Nanobody design against a bacterial regulator of benzoate catabolism

The target is a bacterial transcriptional regulator of anaerobic benzoate catabolism, or possibly one domain of it. The site combines a valine-rich helix, its neighboring loops and an acidic C-terminal tail. All structures and outcomes here are computed, and none comes from a binding experiment.

Target sequence: MSVLIKKNVQIIERNGKPEYAVLPYDDYIALTGYDNGQTVPHEVVEMMVVDDMSIIKAWRKYLGLTQKNVAAKAGISQSALAQIERAGQNPHRNTLVKLAKAMNLQLEQLDLEEN

Starting nanobody: QVQLVESGGGLVQAGGSLRLSCAASGATYDAYISTWFRQAPGKEREFVAAVFTIDGKTTYLPSVKGRFTISRDNAKNTVYLQMSSLKPEDTAVYYCGGIRRLSLGSGRFKRYWGQGTQVTVSS

In silico complex, binder last:
């Protein structure tokens, strides 16, 4: 195991050998881009890329939820959700807030920034 | 600010080969996923190939598997699509892209697209 940042890193040794490193959480996330289960799973990203799904559709399918139930919880029609789920859509922030709540996600987990 | 710039497109006869390049301008660009997509006139864009940085896994559109190879040259910060055994149905504008995993907060992922390079395969 390698140490990627030397500042603010504690090394925990076992039997005189380095075994664990402790570093600030923000540094860990910045260095690894690690998904700690509170962001976006690799499988969701794979659906977005390989199957050309929107992040919303990828999450819904990953969570095993139907369009009907998600739309109902979000207060929108099923046809509106189907349109929002099309690739290349850029739904309004208010809509993303409603969908995140409906799927029990944080808003950041549905927020895909494009250049 | 990162911009992706494709090159290597052009006109080629069926059965021929082309190598597309995708360079990131500016500072080093560390993608979580590097991709190629294509779009023919009047059609929706279509996934072609991806390479995942973390494990080097590649995935291909079935119709191009065995003919196209995606690769990354980290020293040149460049992603390639080697295309061989080209067919007229491969004619399209090819876009490189990528997804960069960002820190917490707004913009957890940022997706980048190039401007596209035309590939035309004639019989």
């Amino acid at each position: 195991m390698s140490v990627l940042i030397k500042k603010n890193v504690q090394i925990i040794e076992r039997n005189g050998k380095p075994e664990y490193a402790v570093l600030p959480y923000d540094d860990y996330i910045a260095l690894t881009g690690y998904d700690n289960g509170q962001t976006v799973p690799h499988e969701v990203v794979e659906m977005m890329v390989v199957d050309d799904m929107s992040i919303i559709k990828a999450w819904r399918k990953y969570l095993g939820l139907t369009q009907k139930n998600v739309a109902a919880k979000a207060g929108i029609s099923q046809s509106a959700l189907a349109q929002i789920e099309r690739a290349g859509q850029n739904p309004h922030r208010n809509t993303l807030v409603k969908l995140a709540k409906a799927m029990n996600l944080q808003l950041e987990q549905l927020d895909l920034e494009e250049n | 600010q990162v911009q992706l710039v494709e090159s290597g497109g052009g006109l080629v006869q069926a059965g021929g080969s082309l190598r597309l390049s995708c360079a990131a301008s500016g500072a080093t660009y560390d993608a979580y996923i590097s991709t190629w997509f294509r779009q023919a006139p009047g059609k929706e864009r279509e996934f072609v190939a991806a390479v995942f940085t973390i494990d080097g896994k590649t995935t291909y559109l079935p119709s191009v598997k065995g003919r196209f190879t995606i690769s990354r040259d980290n020293a040149k910060n460049t992603v390639y699509l080697q295309m061989s055994s080209l067919k007229p149905e491969d004619t399209a504008v090819y876009y490189c892209g990528g997804i960069r995993r960002l820190s917490l907060g707004s913009g957890r992922f940022k997706r980048y697209w190039g401007q596209g390079t035309q590939v035309t395969v004639s019989s």

At the start, CDR1, CDR2 and part of the framework cover the target from H42 to D52, while CDR3 pairs with the tail backbone at E113 and N115. Each trial is compared with the template, the best design so far.

Trial 1 makes K110R in CDR3, where the lysine forms a salt bridge with target E113. Predicted affinity is essentially unchanged, and the template stays. Arginine makes the same bridge, so either positive side chain seems to serve.

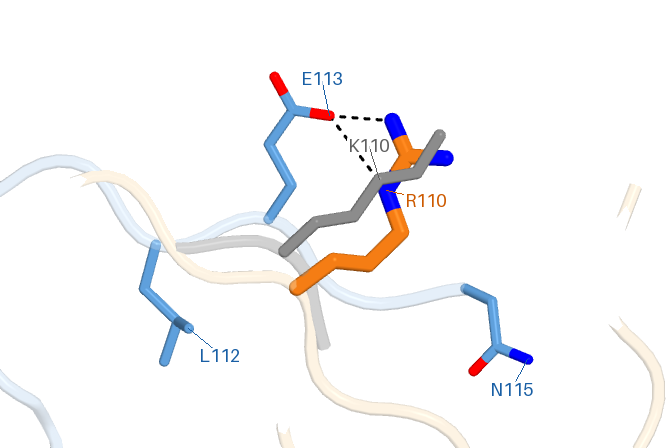
K110R is shown with the old side chain in gray, the new one in orange, and target L112, E113 and N115 in blue. Only one of the repeated predictions is pictured each time, with dashes for its possible hydrogen bonds; the description keeps to bonds found in a majority of the models.

Trial 2 makes I33Y/F52Y. In CDR1, I33 rests on target V45 and V49; in CDR2, F52 meets target H42 and E46. Predicted affinity rises sharply, and this becomes the template. Y33 spans target H42, V45, E46 and V49 and hydrogen bonds to E46, while Y52 keeps only H42. The larger ring at 33 probably covers the helix better, although neither replacement is tested alone.

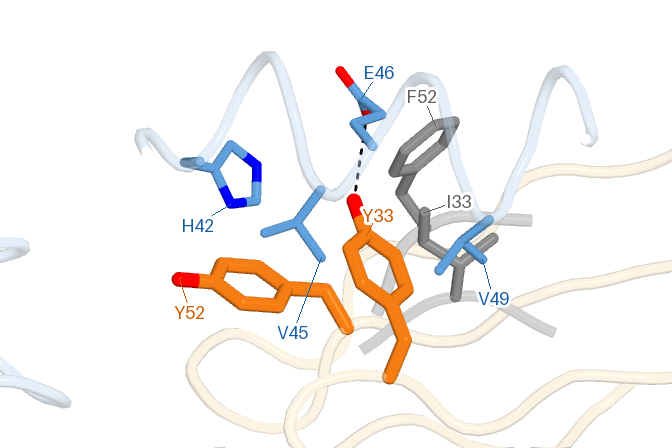
I33Y/F52Y is shown with target H42, V45, E46 and V49.

Trial 3 makes Y32K/Y52V. Binder Y32 hydrogen bonds to target H42 and touches V45, and Y52 lies against the same histidine. The pair is predicted to diminish binding greatly and is dropped. K32 keeps the hydrogen bond but loses the valine, and V52 makes no steady contact. Lost aromatic packing is a plausible cause.

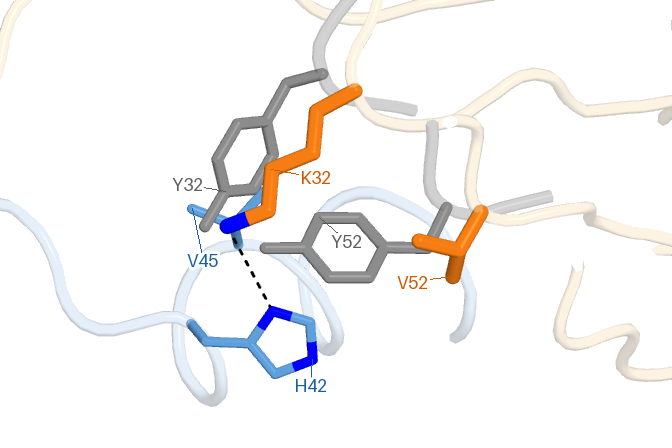
Y32K/Y52V is shown with target H42 and V45.

Trial 4 makes Y33H/Y52Q, replacing the tyrosines that span the helix and cover target H42. Predicted affinity falls, so both tyrosines stay. Q52 still touches H42 and adds a hydrogen bond to it, but H33 reaches only target V49, which suggests that the smaller ring leaves too much helix uncovered.

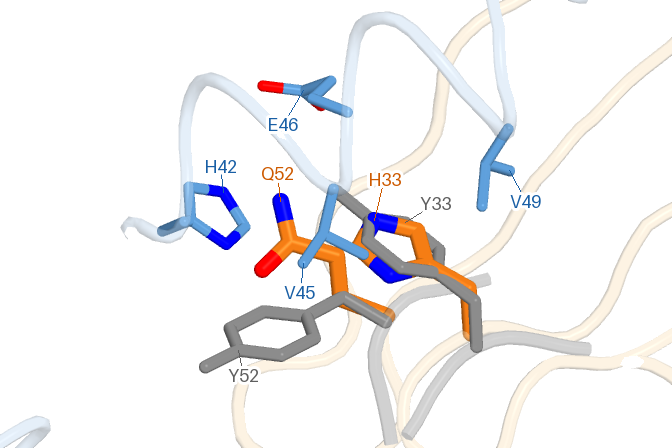
Y33H/Y52Q is shown with target H42, V45, E46 and V49.

Trial 5 makes G105N/G107A/F109L in CDR3. G105 grazes target N36 and Q38, G107 grazes target T39, V40 and E108, and F109 sits on target V40 and V45. The set is predicted to boost binding and becomes the template. N105 has no steady partner, while A107 lies against target E108 and bonds to it through the backbone. L109 meets target V40 and M48, keeping the backbone bond to E113. Leucine may fit this hydrophobic patch better, and alanine may steady the loop.

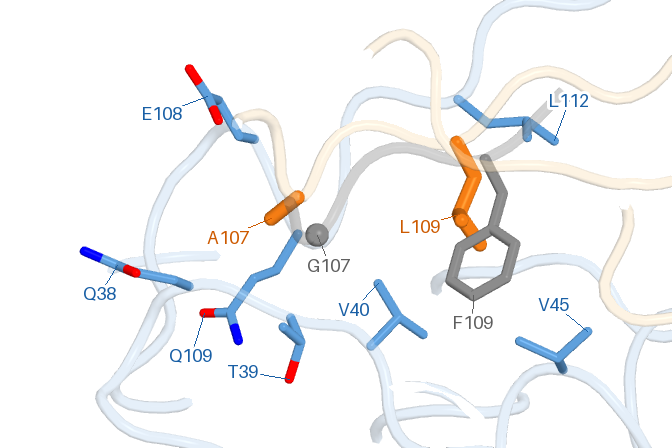
G107A/F109L is shown with target T39, V40, V45, E108 and their neighbors.

Trial 6 makes L109F, reverting the leucine that touches target V40 and M48. Predicted affinity falls, and leucine is kept. The ring contacts target V45 instead of M48, and binder T35 and F47 lose target V49. This isolates a benefit of leucine, probably one of shape, since both side chains are hydrophobic.

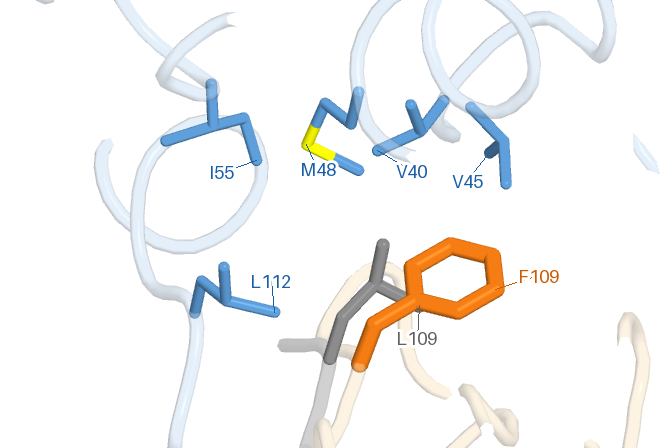
L109F is shown with target V40, V45, M48, I55 and L112.

Trial 7 makes Y32T, at a tyrosine that now only brushes target V45. Predicted affinity holds level, and the template stands. Threonine finds no steady partner, suggesting that the ring contributes little in this template.

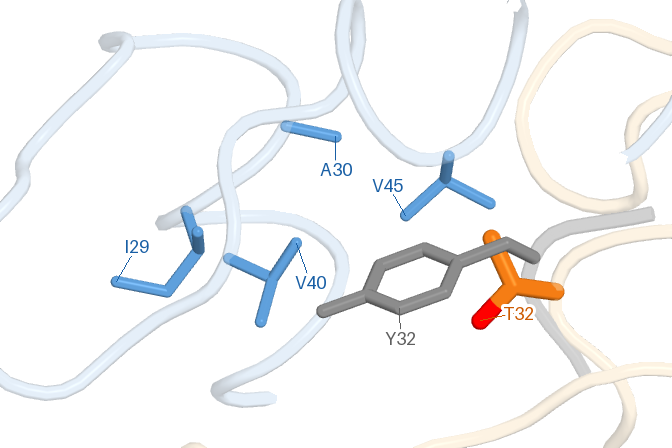
Y32T is shown with target I29, A30, V40 and V45.

Trial 8 makes S34Q/I54P/K57S. Binder S34 and I54 have no steady contacts, and K57 only skims target E46. Predicted binding hardly moves, and none is kept. The new residues do not engage the target either, so these positions appear peripheral.

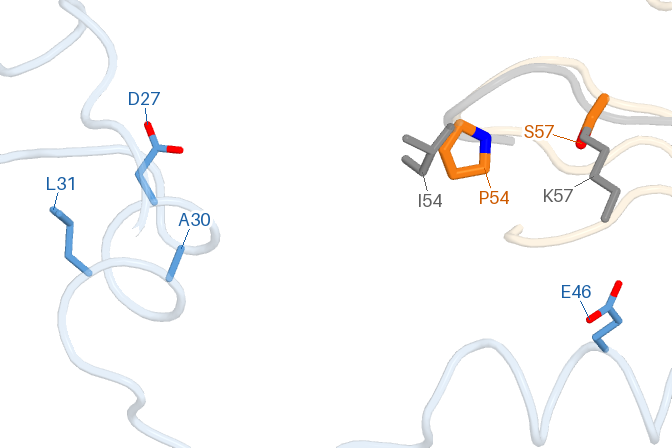
I54P/K57S is shown with target D27, A30, L31 and E46.

Trial 9 makes I54L, at a CDR2 residue with no lasting target contact. Predicted affinity is about the same, and isoleucine stays. Leucine just reaches target T32, apparently too lightly to matter.

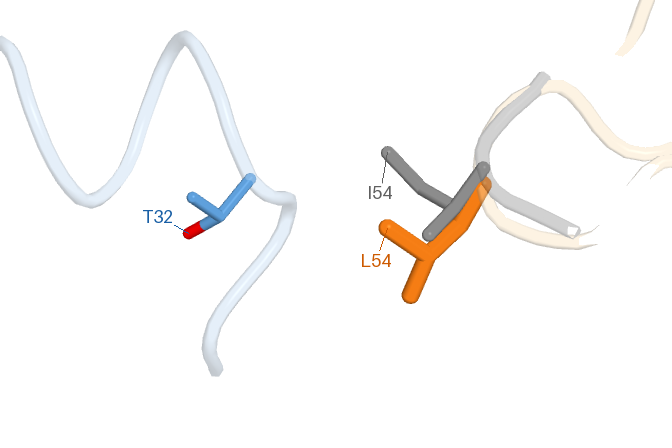
I54L is shown with target T32, the old binder laid onto the new pose.

Trial 10 makes Y32H, replacing the ring that brushes target V45. Predicted binding shows no real change, so the template remains. Histidine touches target G33 and hydrogen bonds to its backbone, but a bond at the rim may do little more than replace one to water.

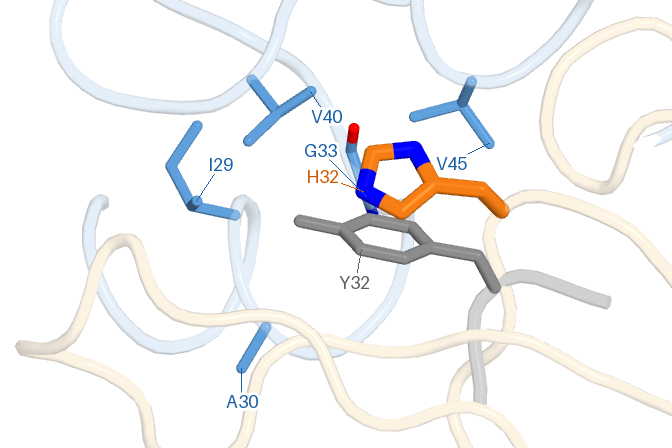
Y32H is shown with target I29, A30, G33, V40 and V45.

Trial 11 makes D30F/Y33F/T59L. Binder D30 has no steady partner, Y33 spans the helix, and T59 touches target V50. Predicted affinity falls steeply, and the set is discarded. In a shifted pose, F30 meets target D27 and L31, F33 loses target H42, and L59 moves to target E46. The new hydrophobic contacts may draw the binder out of position, but no single replacement can be blamed.

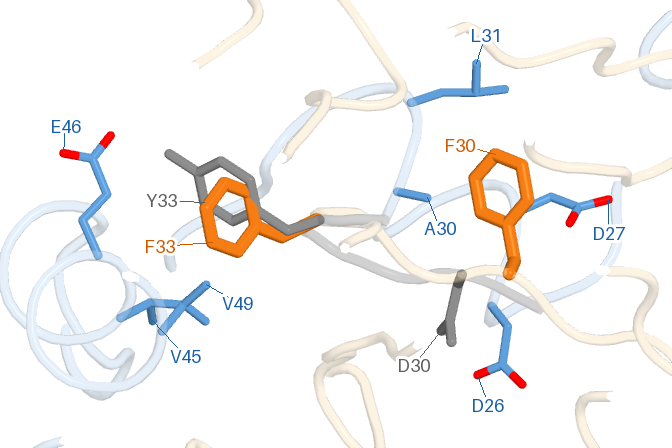
D30F/Y33F is shown with target D27, L31, V45, E46 and V49, the old binder laid onto the new pose.

Trial 12 makes Y33L/I99P. Y33 covers the target helix from H42 to V49, and I99 in CDR3 contacts target V45 and M48. A large fall in predicted affinity leaves the template in place. The binder takes a different pose, with L33 disengaged and P99 grazing target L112. Losing both side chains from the helix probably removes an anchor, and proline may also distort the base of CDR3.

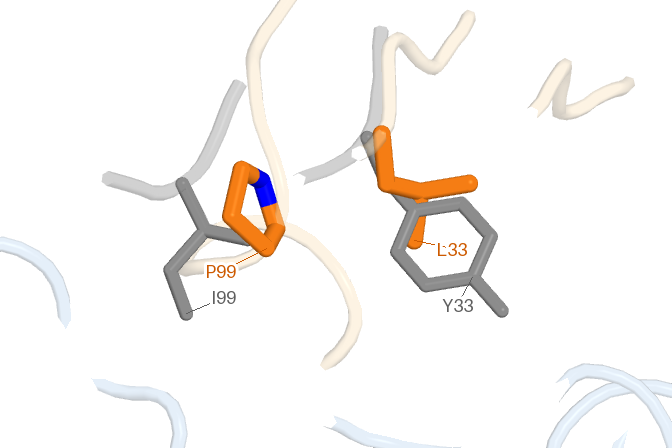
Y33L/I99P is shown with the old binder laid onto the new pose and no target residue close enough to draw.

Trial 13 makes Y32T/R101G/R108D. Binder Y32 brushes target V45 and R101 has no steady contact, while R108 forms salt bridges with target D111 and E113 and bonds to the D111 backbone. The set is predicted to diminish binding greatly and is not kept. The pose shifts, none of the new residues holds a contact, and binder L109 loses its backbone bond to target E113. Since Y32T alone is neutral, repulsion between D108 and the acidic tail is a likely cause, though R101G may contribute.

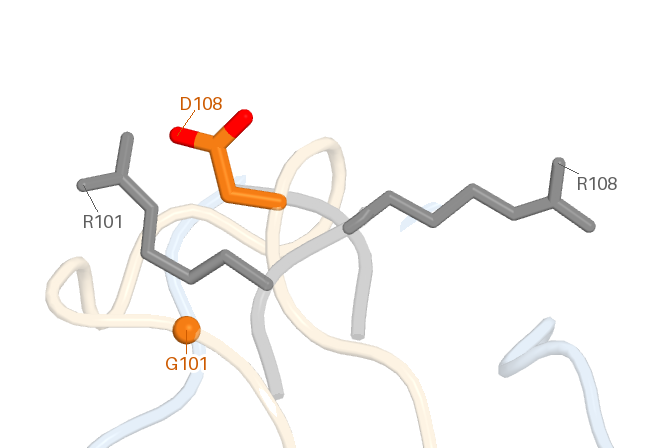
R101G/R108D is shown with the old binder laid onto the new pose and no target residue within drawing range.

Trial 14 makes Y32E, at the tyrosine lying lightly against target V45. Predicted affinity rises, giving a new template. Glutamate only grazes target H42 and V45, but binder Y33 regains its hydrogen bond to target E46, R101 bonds to the backbone of target V40, and A107 reaches target Q109. The glutamate's own contacts do not explain the gain. As threonine and histidine are neutral here, an indirect effect of negative charge is possible.

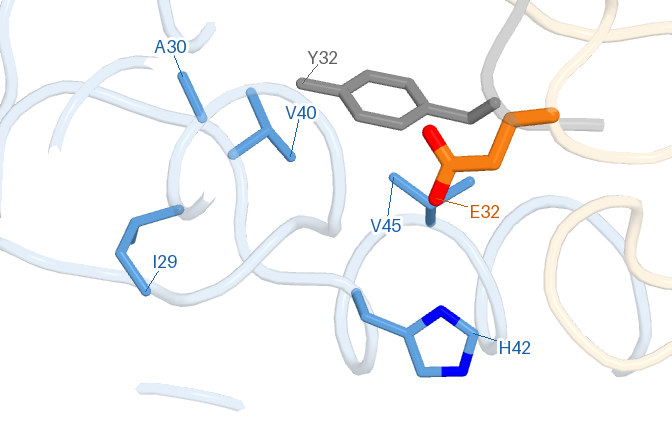
Y32E is shown with target I29, A30, V40, H42 and V45.

Trial 15 makes Y52F/I99P. Binder Y52 touches and hydrogen bonds to target H42, and I99 rests on target V45 and M48. Predicted affinity falls heavily, and the template is retained. The model cannot place this variant reliably, so its contacts are unknown. The shared I99P in this trial and trial 12 casts suspicion on proline, but the lost hydroxyl may matter too.

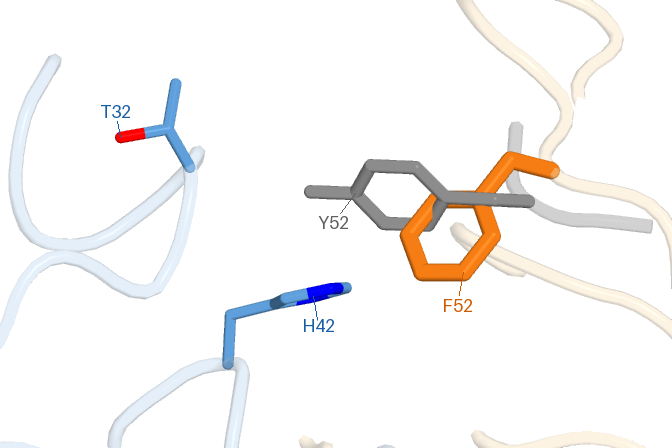
Y52F is shown with target T32 and H42, the variant laid onto the template's pose.

Trial 16 makes S106P/K110R. Binder S106 skims target E108, and K110 pairs with target E113. Predicted affinity stays level, and neither is adopted. P106 makes a backbone hydrogen bond to target T39 and R110 preserves the salt bridge, but binder A107 loses target Q109 and R111 loses its bond to target M48. Gains and losses may cancel.

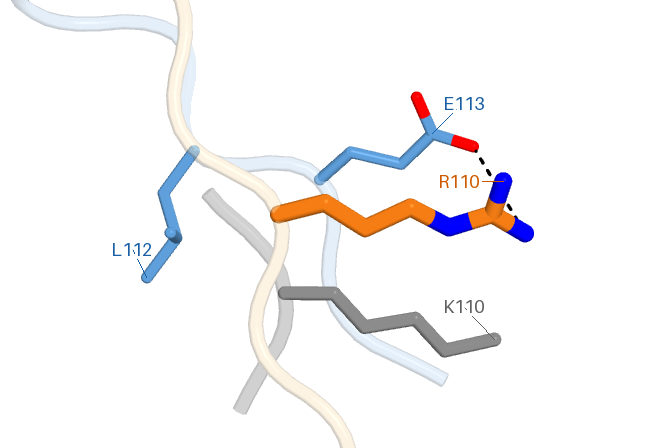
K110R is shown with target L112 and E113.

Trial 17 makes S106P alone, at the serine beside target E108. Predicted binding is much the same, and serine stays. Proline now lies against target Y34. Its changing partners suggest that this part of the loop has no fixed role at the interface.

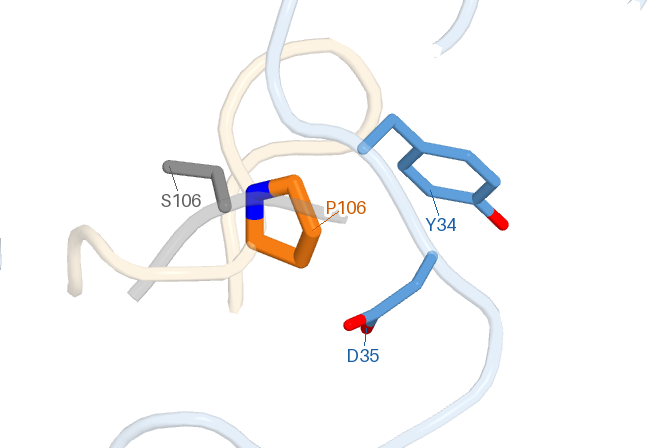
S106P is shown with target Y34 and D35, the old binder laid onto the new pose.

The best design is the template from trial 14, which carries Y32E/I33Y/F52Y/G105N/G107A/F109L and has far higher predicted affinity than the start.

Its sequence: QVQLVESGGGLVQAGGSLRLSCAASGATYDAEYSTWFRQAPGKEREFVAAVYTIDGKTTYLPSVKGRFTISRDNAKNTVYLQMSSLKPEDTAVYYCGGIRRLSLNSARLKRYWGQGTQVTVSS

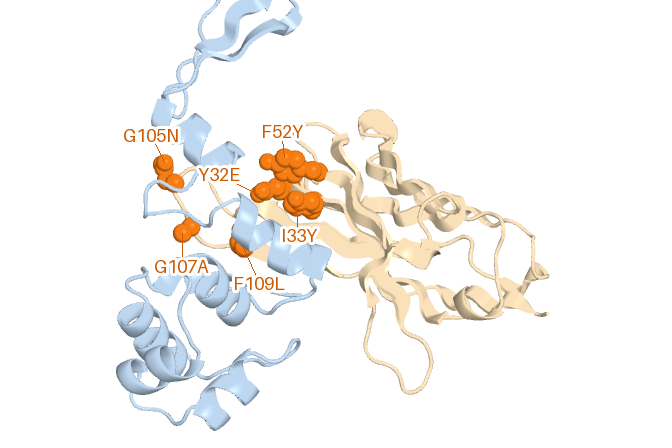
The final complex is shown with the target in pale blue, the binder in pale orange, and side chains that differ from the start as orange spheres.

On the target helix, the predictions favor broad packing with polar edges. Tyrosines at binder positions 33 and 52 together cover target H42, V45, E46 and V49, while isoleucine at 99 and leucine at 109 supply aliphatic contact around target V45 and M48. Binder F47 and T59 cover target V50, and R45 pairs with target D52, though none of these is tested alone.

Along the acidic tail, the predictions favor positive side chains, with arginine at binder position 108 and lysine or arginine at 110, plus intact backbone pairing through 109 and 111. Glutamate is preferred at 32 for unclear reasons, and alanine at 107 belongs to a favorable set, while the replacements tried at 34, 54, 57 and 106 make little difference. The predictions argue against phenylalanine at 109 and, on the evidence of combined replacements only, against giving up the tyrosines at 33 and 52, placing proline at 99 or putting an acid at 108.